# Shaping a nanobody against an acyl carrier protein

The starting design is a 118-residue nanobody, or VHH, set against an acyl carrier protein from the Asgard group. Every structure here is a model, and each verdict comes from a predicted interface score, with no affinity measured.

The target sequence, which may be one domain of the protein: MSKLGRFNQLVCEVFKVNESDLSDSATPDDIEDWDSVTHMDLMALFEEEWALGLDVEEITEMTSIGLMKEILRKHGVDL

The starting binder: EVQLVESGGGLVQPGGSLRLSCAASDYISSKGNMGWYRQAPGKGREFVAAIMFNDMTFYADSVKGRFTISRDNSKNTVYLQMNSLRAEDTAVYYCAARKSGTSLELYWGQGTQVTVSS

Here is the predicted structure of the unmutated complex.
């Protein structure tokens, strides 16, 4: 499975959405199940999946699907 | 456009406390984030604290246990309670809020000076 495919899978599982809901512009205001709990669950899954250490500022910056991808790419995850 | 106005800065002795306020001119989404940054003379601007989803708080290691961020949505205001202040906390403190959920760009306040000196 590609890294992008795995990213989509993790996000869809945690946020209870379909891939069609994952536009880069989607934010917590667009995704009902995106809240503080699911946000941190997803951060932990990303860290485990790709052996990352996300700092506090990066966690607070992941406020859209596109920004999640951008920050993960900065960590060398080839999305 | 959102304007952010900080207040509550001043001169305080080591070990003292201050409470900073930041009023926003317009509504900031409860699912978005607001935060505080600071800049000491000759240094870059650094993260201090943030609040997301009205209930999740984040702190830089240097302030954890001493500073508390909170938010009052009825007043479009975020607060930073600063206890056990030290000389190294001396800086201009900036309130920040995200321009949109799809951008790393922030709205910034003008800053409020905090000086910790005996």
């Amino acid at each position: 499975m590609s890294k992008l495919g795995r990213f989509n899978q993790l996000v869809c599982e945690v946020f209870k959405v379909n891939e069609s809901d994952l536009s880069d512009s989607a934010t917590p205001d667009d995704i009902e199940d995106w809240d503080s709990v699911t946000h941190m669950d997803l951060m932990a899954l990303f860290e485990e999946e790709w052996a990352l250490g996300l700092d506090v500022e990066e966690i607070t910056e992941m406020t859209s699907i596109g920004l999640m991808k951008e920050i993960l790419r900065k960590h060398g995850v080839d999305l | 456009e959102v304007q952010l106005v900080e207040s509550g800065g001043g001169l305080v002795q080591p070990g003292g406390s201050l409470r900073l306020s930041c009023a926003a001119s317009d509504y900031i989404s409860s699912k978005g984030n607001m935060g505080w940054y600071r800049q000491a003379p000759g240094k870059g601007r650094e993260f201090v604290a943030a609040i997301m989803f009205n209930d999740m708080t984040f702190y830089a290691d240097s302030v954890k246990g001493r500073f508390t961020i909170s938010r009052d949505n009825s007043k479009n205001t975020v607060y930073l309670q600063m206890n056990s202040l030290r000389a190294e906390d001396t800086a201009v403190y900036y309130c920040a809020a995200r321009k949109s959920g799809t951008s790393l760009e922030l709205y910034w306040g003008q800053g409020t000076q905090v000086t910790v000196s005996s």

Residues are numbered sequentially along each chain, without an antibody numbering scheme.

The binder's CDR2 lies across the target's helices, with Phe53 against a patch running from Pro28 to His39, and Met56 and Phe58 sharing the target's Met40. CDR3 reaches the target's loop at Thr63 and Ser64, while CDR1 hydrogen-bonds near its Pro28 and Thr60. From the framework, Tyr37 bonds to the target's Glu57 and Phe47 rests on its Val56.

Each mutant is compared with the parent sequence, meaning the best design up to that point.

## 1. Asn54Trp

What happens when a small polar residue in CDR2 becomes a large aromatic one? Asn54Trp is expected to help, and it becomes the parent sequence.

The asparagine has no lasting contact, whereas tryptophan spreads over the target's Pro28, Trp34, Asp35, Ser36 and His39. The binder's Lys31 gives up the target's Pro28 and Phe53 gives up its Trp34, while Tyr37 settles against its Glu57. A broad ring probably covers this patch well enough to repay those losses.

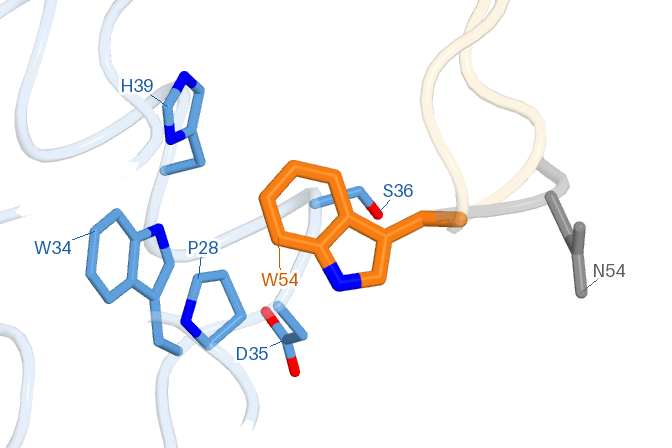
Asn54Trp, with the old side chain in gray, the new one in orange, and the target's Pro28, Trp34, Asp35, Ser36 and His39 in blue. The close-ups each come from a single predicted structure, whose polar contacts are dashed; the text goes by what most predictions agree on, which may be fewer bonds.

## 2. Phe58Leu

Does CDR2 position 58 need its ring? Phe58Leu is superior by the score, so leucine is carried forward.

Phenylalanine lies against the target's Met40, Val56, Ile59 and Thr60, and leucine keeps all but Met40. A shorter reach does not itself explain a gain, but a compact, branched hydrocarbon may fit this largely nonpolar surface more comfortably.

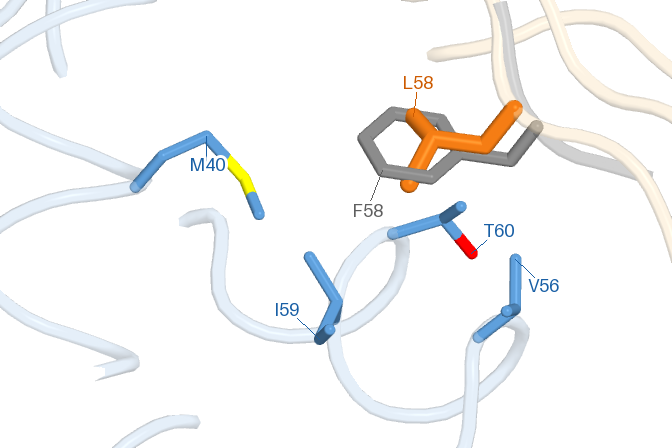
Phe58Leu beside the target's Met40, Val56, Ile59 and Thr60.

## 3. Leu106Lys

What does a positive charge do in CDR3? The prediction is that Leu106Lys helps, and it joins the parent sequence.

Leucine makes no persistent contact here, and lysine only grazes the target's Glu57 and Glu61. Attraction to those acidic side chains is a plausible reason, since opposite charges need not pack tightly to interact.

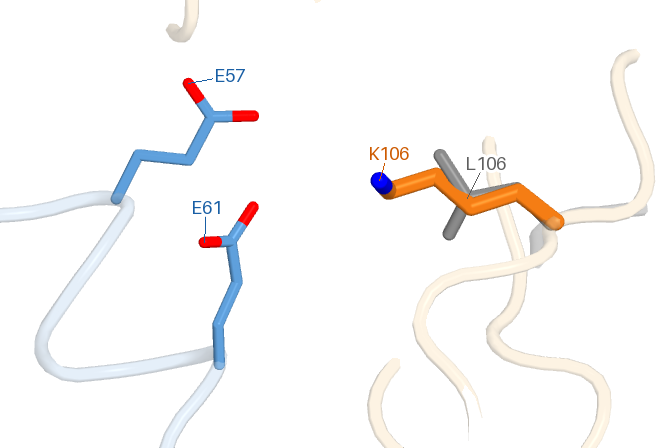
Leu106Lys with the target's Glu57 and Glu61.

## 4. Gly32Glu

How does a negative charge fare in CDR1? Gly32Glu leaves the score about level, and the parent sequence stays.

Neither residue holds a contact with the target, which probably explains the indifference. Elsewhere, the binder's Leu58 registers a contact with the target's Ile59, one that comes and goes between models, and Phe47 loses one with the target's Thr60.

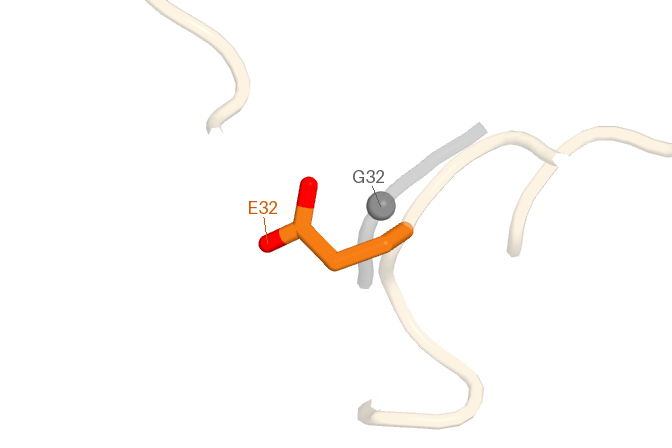
Gly32Glu, with no target residue near enough to draw.

## 5. Ser100Pro

What follows from stiffening CDR3 at position 100? Ser100Pro is expected to hurt badly and is discarded.

Serine has no regular contact with the target, yet the mutant cannot be placed on it with any confidence. Contacts therefore offer no explanation. Proline restricts the backbone and removes its amide hydrogen, so it may prevent a loop shape that neighbouring residues need.

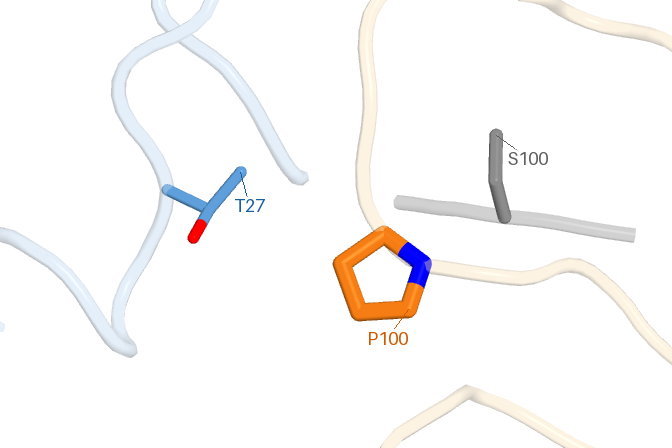
Ser100Pro near the target's Thr27.

## 6. Leu58His

Can a polar ring stand in for leucine in CDR2? By the score, Leu58His is far inferior, and leucine remains.

Histidine still meets the target's Val56 and Thr60, as leucine does, but contacts loosen elsewhere. The binder's Phe47 and Arg98 lose their holds on the target's Thr60, and Trp54 leaves its His39. Burying polar ring nitrogens against a greasy surface is probably costly and may shift the whole binder.

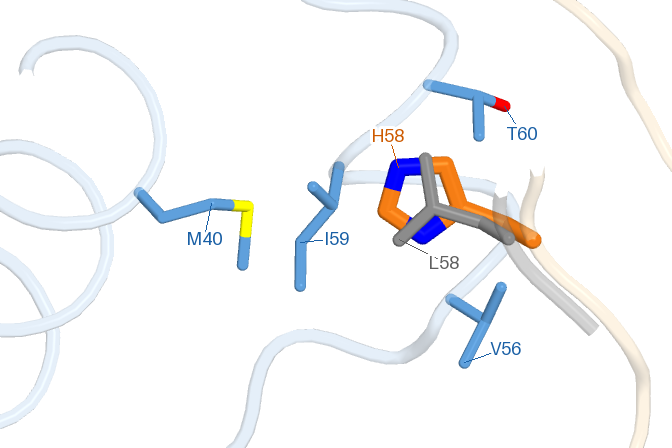
Leu58His beside the target's Met40, Val56, Ile59 and Thr60.

## 7. Trp54Asn

With the other swaps in place, what does returning position 54 to asparagine do? Trp54Asn is expected to hurt severely, so tryptophan stays.

Its cover over the target's Pro28, Trp34, Asp35, Ser36 and His39 disappears, along with a hydrogen bond to the Trp34 backbone. The binder's Ser29 and Lys31 recover contacts with the target's Asp29 and Pro28, but Arg98 and Gly101 lose hydrogen bonds around its Thr60 and Thr63. The ring seems to steady the pose well beyond its own patch.

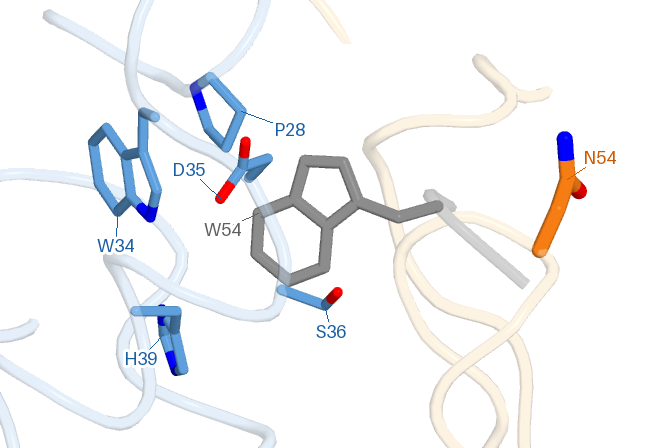
Trp54Asn with the target's Pro28, Trp34, Asp35, Ser36 and His39.

## 8. Ala50Val + Met56Gln

What if CDR2 gains bulk at one site and polarity at another? Ala50Val + Met56Gln comes out inferior by the score, and neither swap is kept.

Valine touches the target's Thr60 as alanine does, and glutamine follows methionine onto its Ser36 and Met40. The binder's Phe47 loses contact with the target's Thr60. Valine may crowd its neighbours, or glutamine may suit Met40 poorly, but this mutant cannot separate the two possibilities.

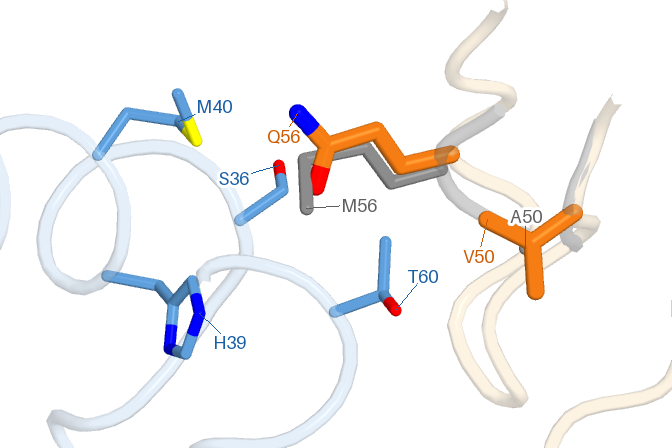
Ala50Val + Met56Gln with the target's Ser36, His39, Met40 and Thr60.

## 9. Tyr59Ile

Does it matter whether CDR2 position 59 is aromatic? Tyr59Ile makes little difference to the score, and the parent sequence is unchanged.

Both side chains merely brush the target's Val56, though the neighbouring Leu58 picks up the target's Ile59. Position 59 of the binder appears too peripheral for its shape to count.

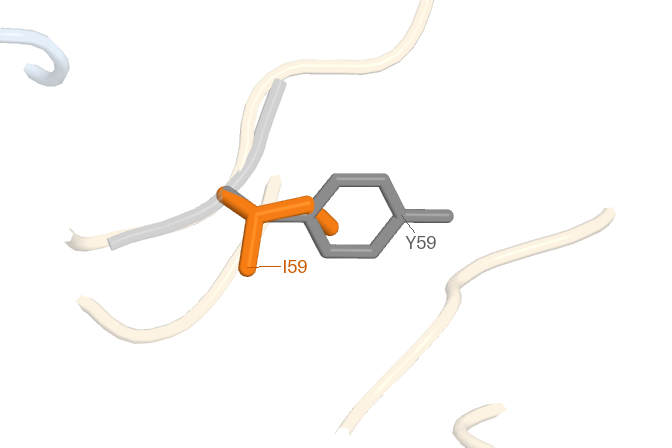
Tyr59Ile, with no target residue within drawing range.

## 10. Asn33Thr + Gly101Pro

How does a threonine in CDR1 combine with a proline in CDR3? Together, Asn33Thr + Gly101Pro are expected to help, and both enter the parent sequence.

Asparagine's hydrogen bond to the backbone of the target's Thr60 is lost, leaving threonine only faintly in touch with Thr60 and Thr63. Proline keeps glycine's backbone bond to the target's Thr63 and adds packing against its Thr27. The binder's Leu58 also meets the target's Ile59. Extra packing or a firmer loop could be responsible, but neither swap can be credited alone.

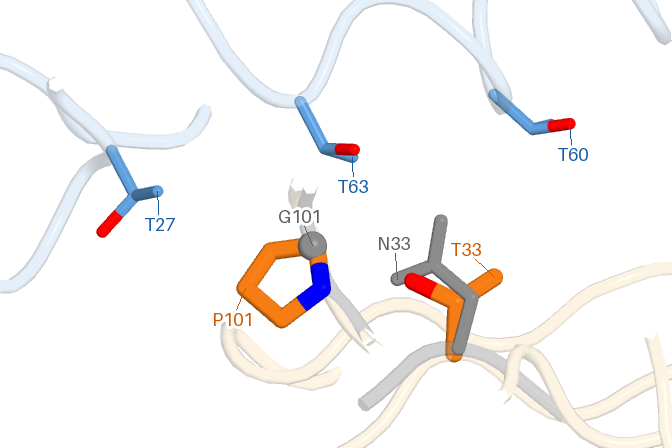
Asn33Thr + Gly101Pro with the target's Thr27, Thr60 and Thr63.

## 11. Arg98Phe

Can aromatic packing replace hydrogen bonding in CDR3? Arg98Phe is expected to hurt, and arginine is retained.

Arginine bonds to the target's Thr63 and the backbone of its Thr60. Phenylalanine has no donor group and simply leans on the target's Glu61. The binder's Pro101 gains a backbone bond to the target's Ser64, apparently too little compensation. This polar site seems to favor a long, positive hydrogen-bond donor.

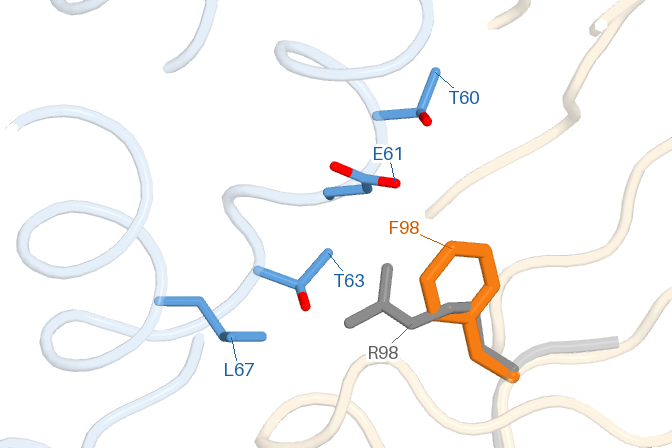
Arg98Phe among the target's Thr60, Glu61, Thr63 and Leu67.

## 12. Lys106Pro

What does proline do at CDR3 position 106? Lys106Pro proves inferior by the score, so lysine stays.

The light contact with the target's Glu57 and Glu61 vanishes. Both leucine and proline fare worse than lysine here, which fits a role for charge, although proline may also strain the backbone.

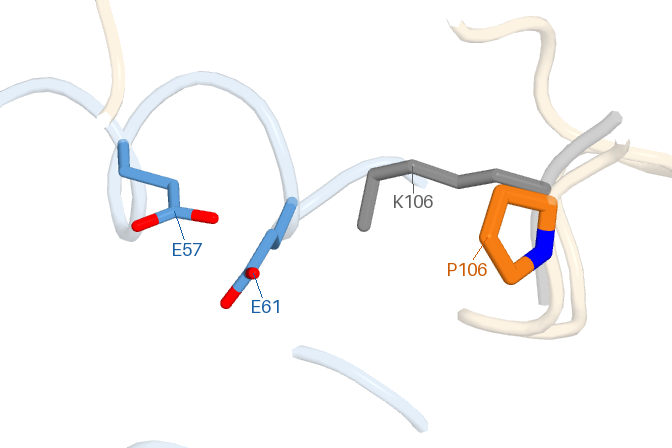
Lys106Pro with the target's Glu57 and Glu61.

## 13. Phe53Tyr + Pro101Leu

What comes of a hydroxyl in CDR2 and a longer side chain in CDR3? Phe53Tyr + Pro101Leu roughly ties with the parent sequence and is not adopted.

Tyrosine keeps phenylalanine's contact with the target's Pro28 and reaches Asp29, hydrogen-bonding to its side chain and backbone. Leucine preserves proline's contacts with the target's Thr27 and Thr63 and adds packing on the latter. Exposed hydrogen bonds may gain little over bonds to water, or the swaps may offset each other.

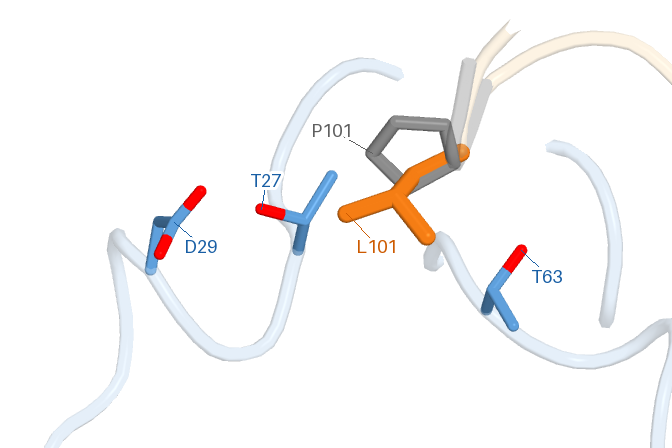
Pro101Leu with the target's Thr27, Asp29 and Thr63.

## 14. Thr102Leu

How does a larger nonpolar residue do at CDR3 position 102? Thr102Leu is expected neither to help nor to hurt appreciably, and threonine remains.

Threonine rests on the target's Ser25, and leucine extends to its Thr27 as well. These small polar loop residues probably offer little nonpolar surface to bury.

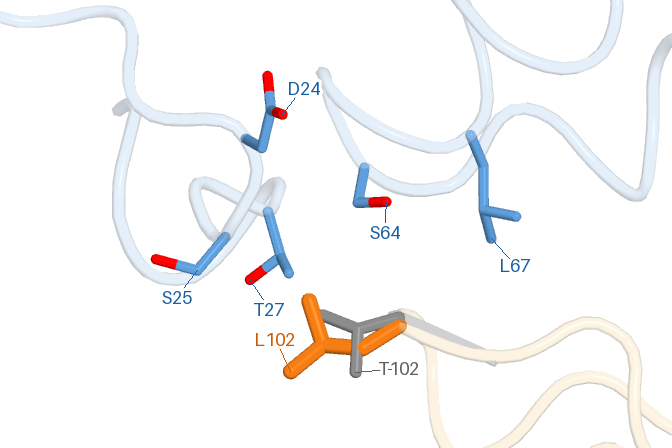
Thr102Leu near the target's Asp24, Ser25, Thr27, Ser64 and Leu67.

## 15. Met52Asn

What happens when CDR2 position 52 turns short and polar? The score rates Met52Asn inferior, and methionine is kept.

Methionine lies against the target's Thr60, whereas asparagine finds no stable partner. The binder's Arg98 also loses its bond to that threonine's backbone, suggesting that methionine's packing helps hold the neighbouring polar contact in place.

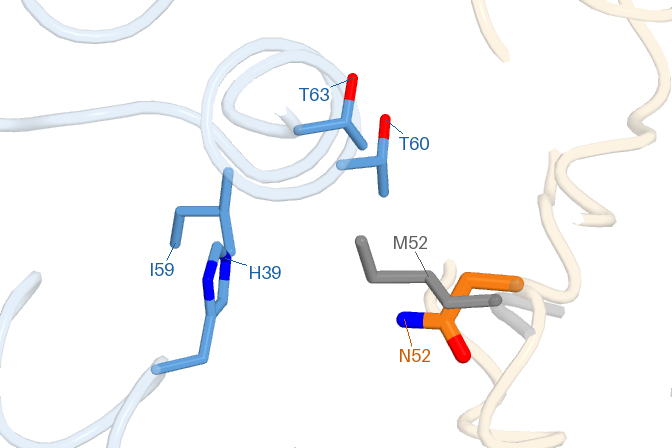
Met52Asn with the target's His39, Ile59, Thr60 and Thr63.

## 16. Trp54Phe

How does a smaller aromatic compare at position 54? With Trp54Phe the score hardly moves, and the parent sequence keeps tryptophan.

Of tryptophan's whole patch, phenylalanine retains only the target's Asp35. However, the binder's Phe53 moves onto the target's Trp34, Asp35 and His39, so the paired rings appear to share the work. Phe53 also covers this patch in the starting design, with asparagine beside it, which suggests that an aromatic at 54 adds something of its own.

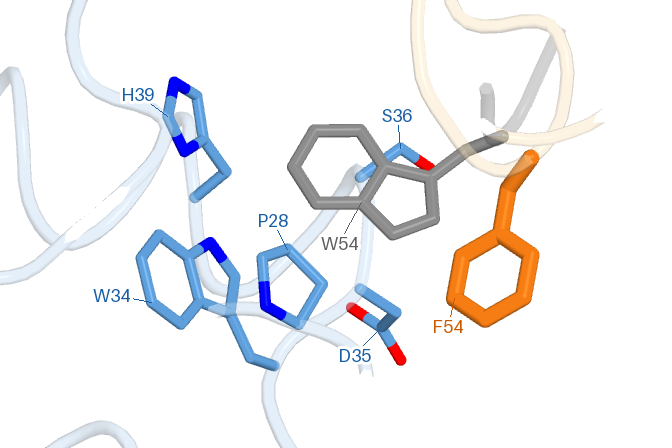
Trp54Phe with the target's Pro28, Trp34, Asp35, Ser36 and His39.

## 17. Tyr59His

And what of histidine at position 59? Tyr59His is about equal by the score, leaving the parent sequence as it is.

Like tyrosine and isoleucine, histidine only skims the target's Val56. The binder's Lys31 gains a contact with the target's Asp29, to no evident effect. Histidine is probably tolerated here, unlike at 58, because it lies at the edge of the interface.

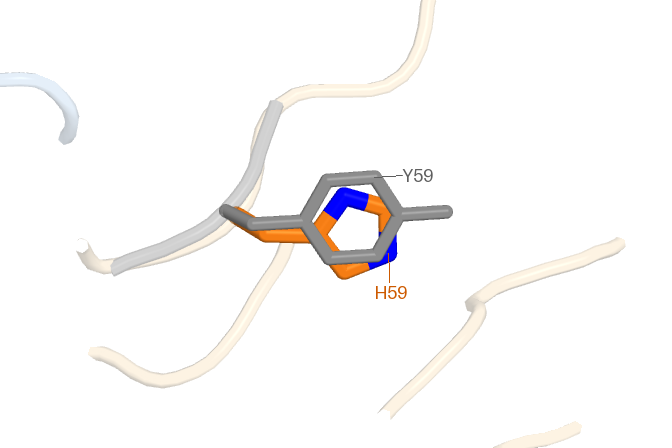
Tyr59His, with no target residue close enough to show.

## What this target wants from a binder

The best design is mutant 10, carrying Asn33Thr + Asn54Trp + Phe58Leu + Gly101Pro + Leu106Lys. It is far superior to the start by the score, and its interface is predicted with confidence.

Its sequence: EVQLVESGGGLVQPGGSLRLSCAASDYISSKGTMGWYRQAPGKGREFVAAIMFWDMTLYADSVKGRFTISRDNSKNTVYLQMNSLRAEDTAVYYCAARKSPTSLEKYWGQGTQVTVSS

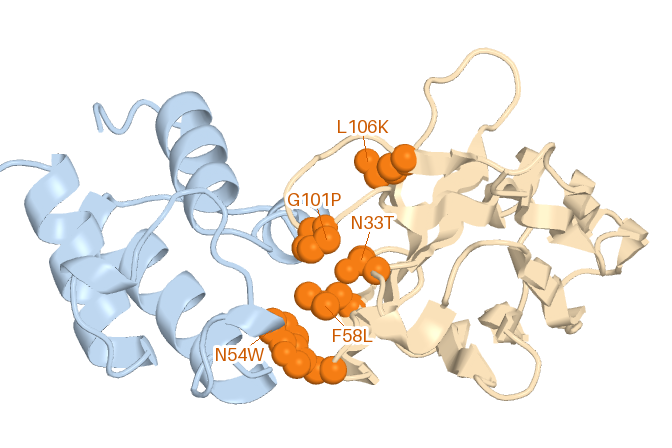
The final complex, with the target in pale blue, the binder in pale orange, and side chains that differ from the start as orange spheres.

The predictions favor an aromatic at binder position 54, tryptophan or phenylalanine, working with Phe53 over the target's Pro28, Trp34, Asp35, Ser36 and His39. Beside it they favor nonpolar packing, with Leu58 on the target's Val56, Ile59 and Thr60, and Met52 also on Thr60. The binder's Ala50 and Met56 are best left alone, though they are tested only as a pair.

In CDR3, the models prefer Arg98 bonding to the target's Thr60 and Thr63, and Lys106 near its Glu57 and Glu61. Pro101 is favored in company with Thr33, and its backbone bond to the target's Thr63 also appears with glycine and leucine. The binder's Tyr37, Phe47 and Leu104 complete the interface, but their importance is untested.

The predictions argue against asparagine at binder positions 52 and 54, histidine at 58, phenylalanine at 98, and proline at 100 or 106. The swaps tried at 32, 59 and 102 change little, and extra contacts at the rim bring no evident gain in predicted binding.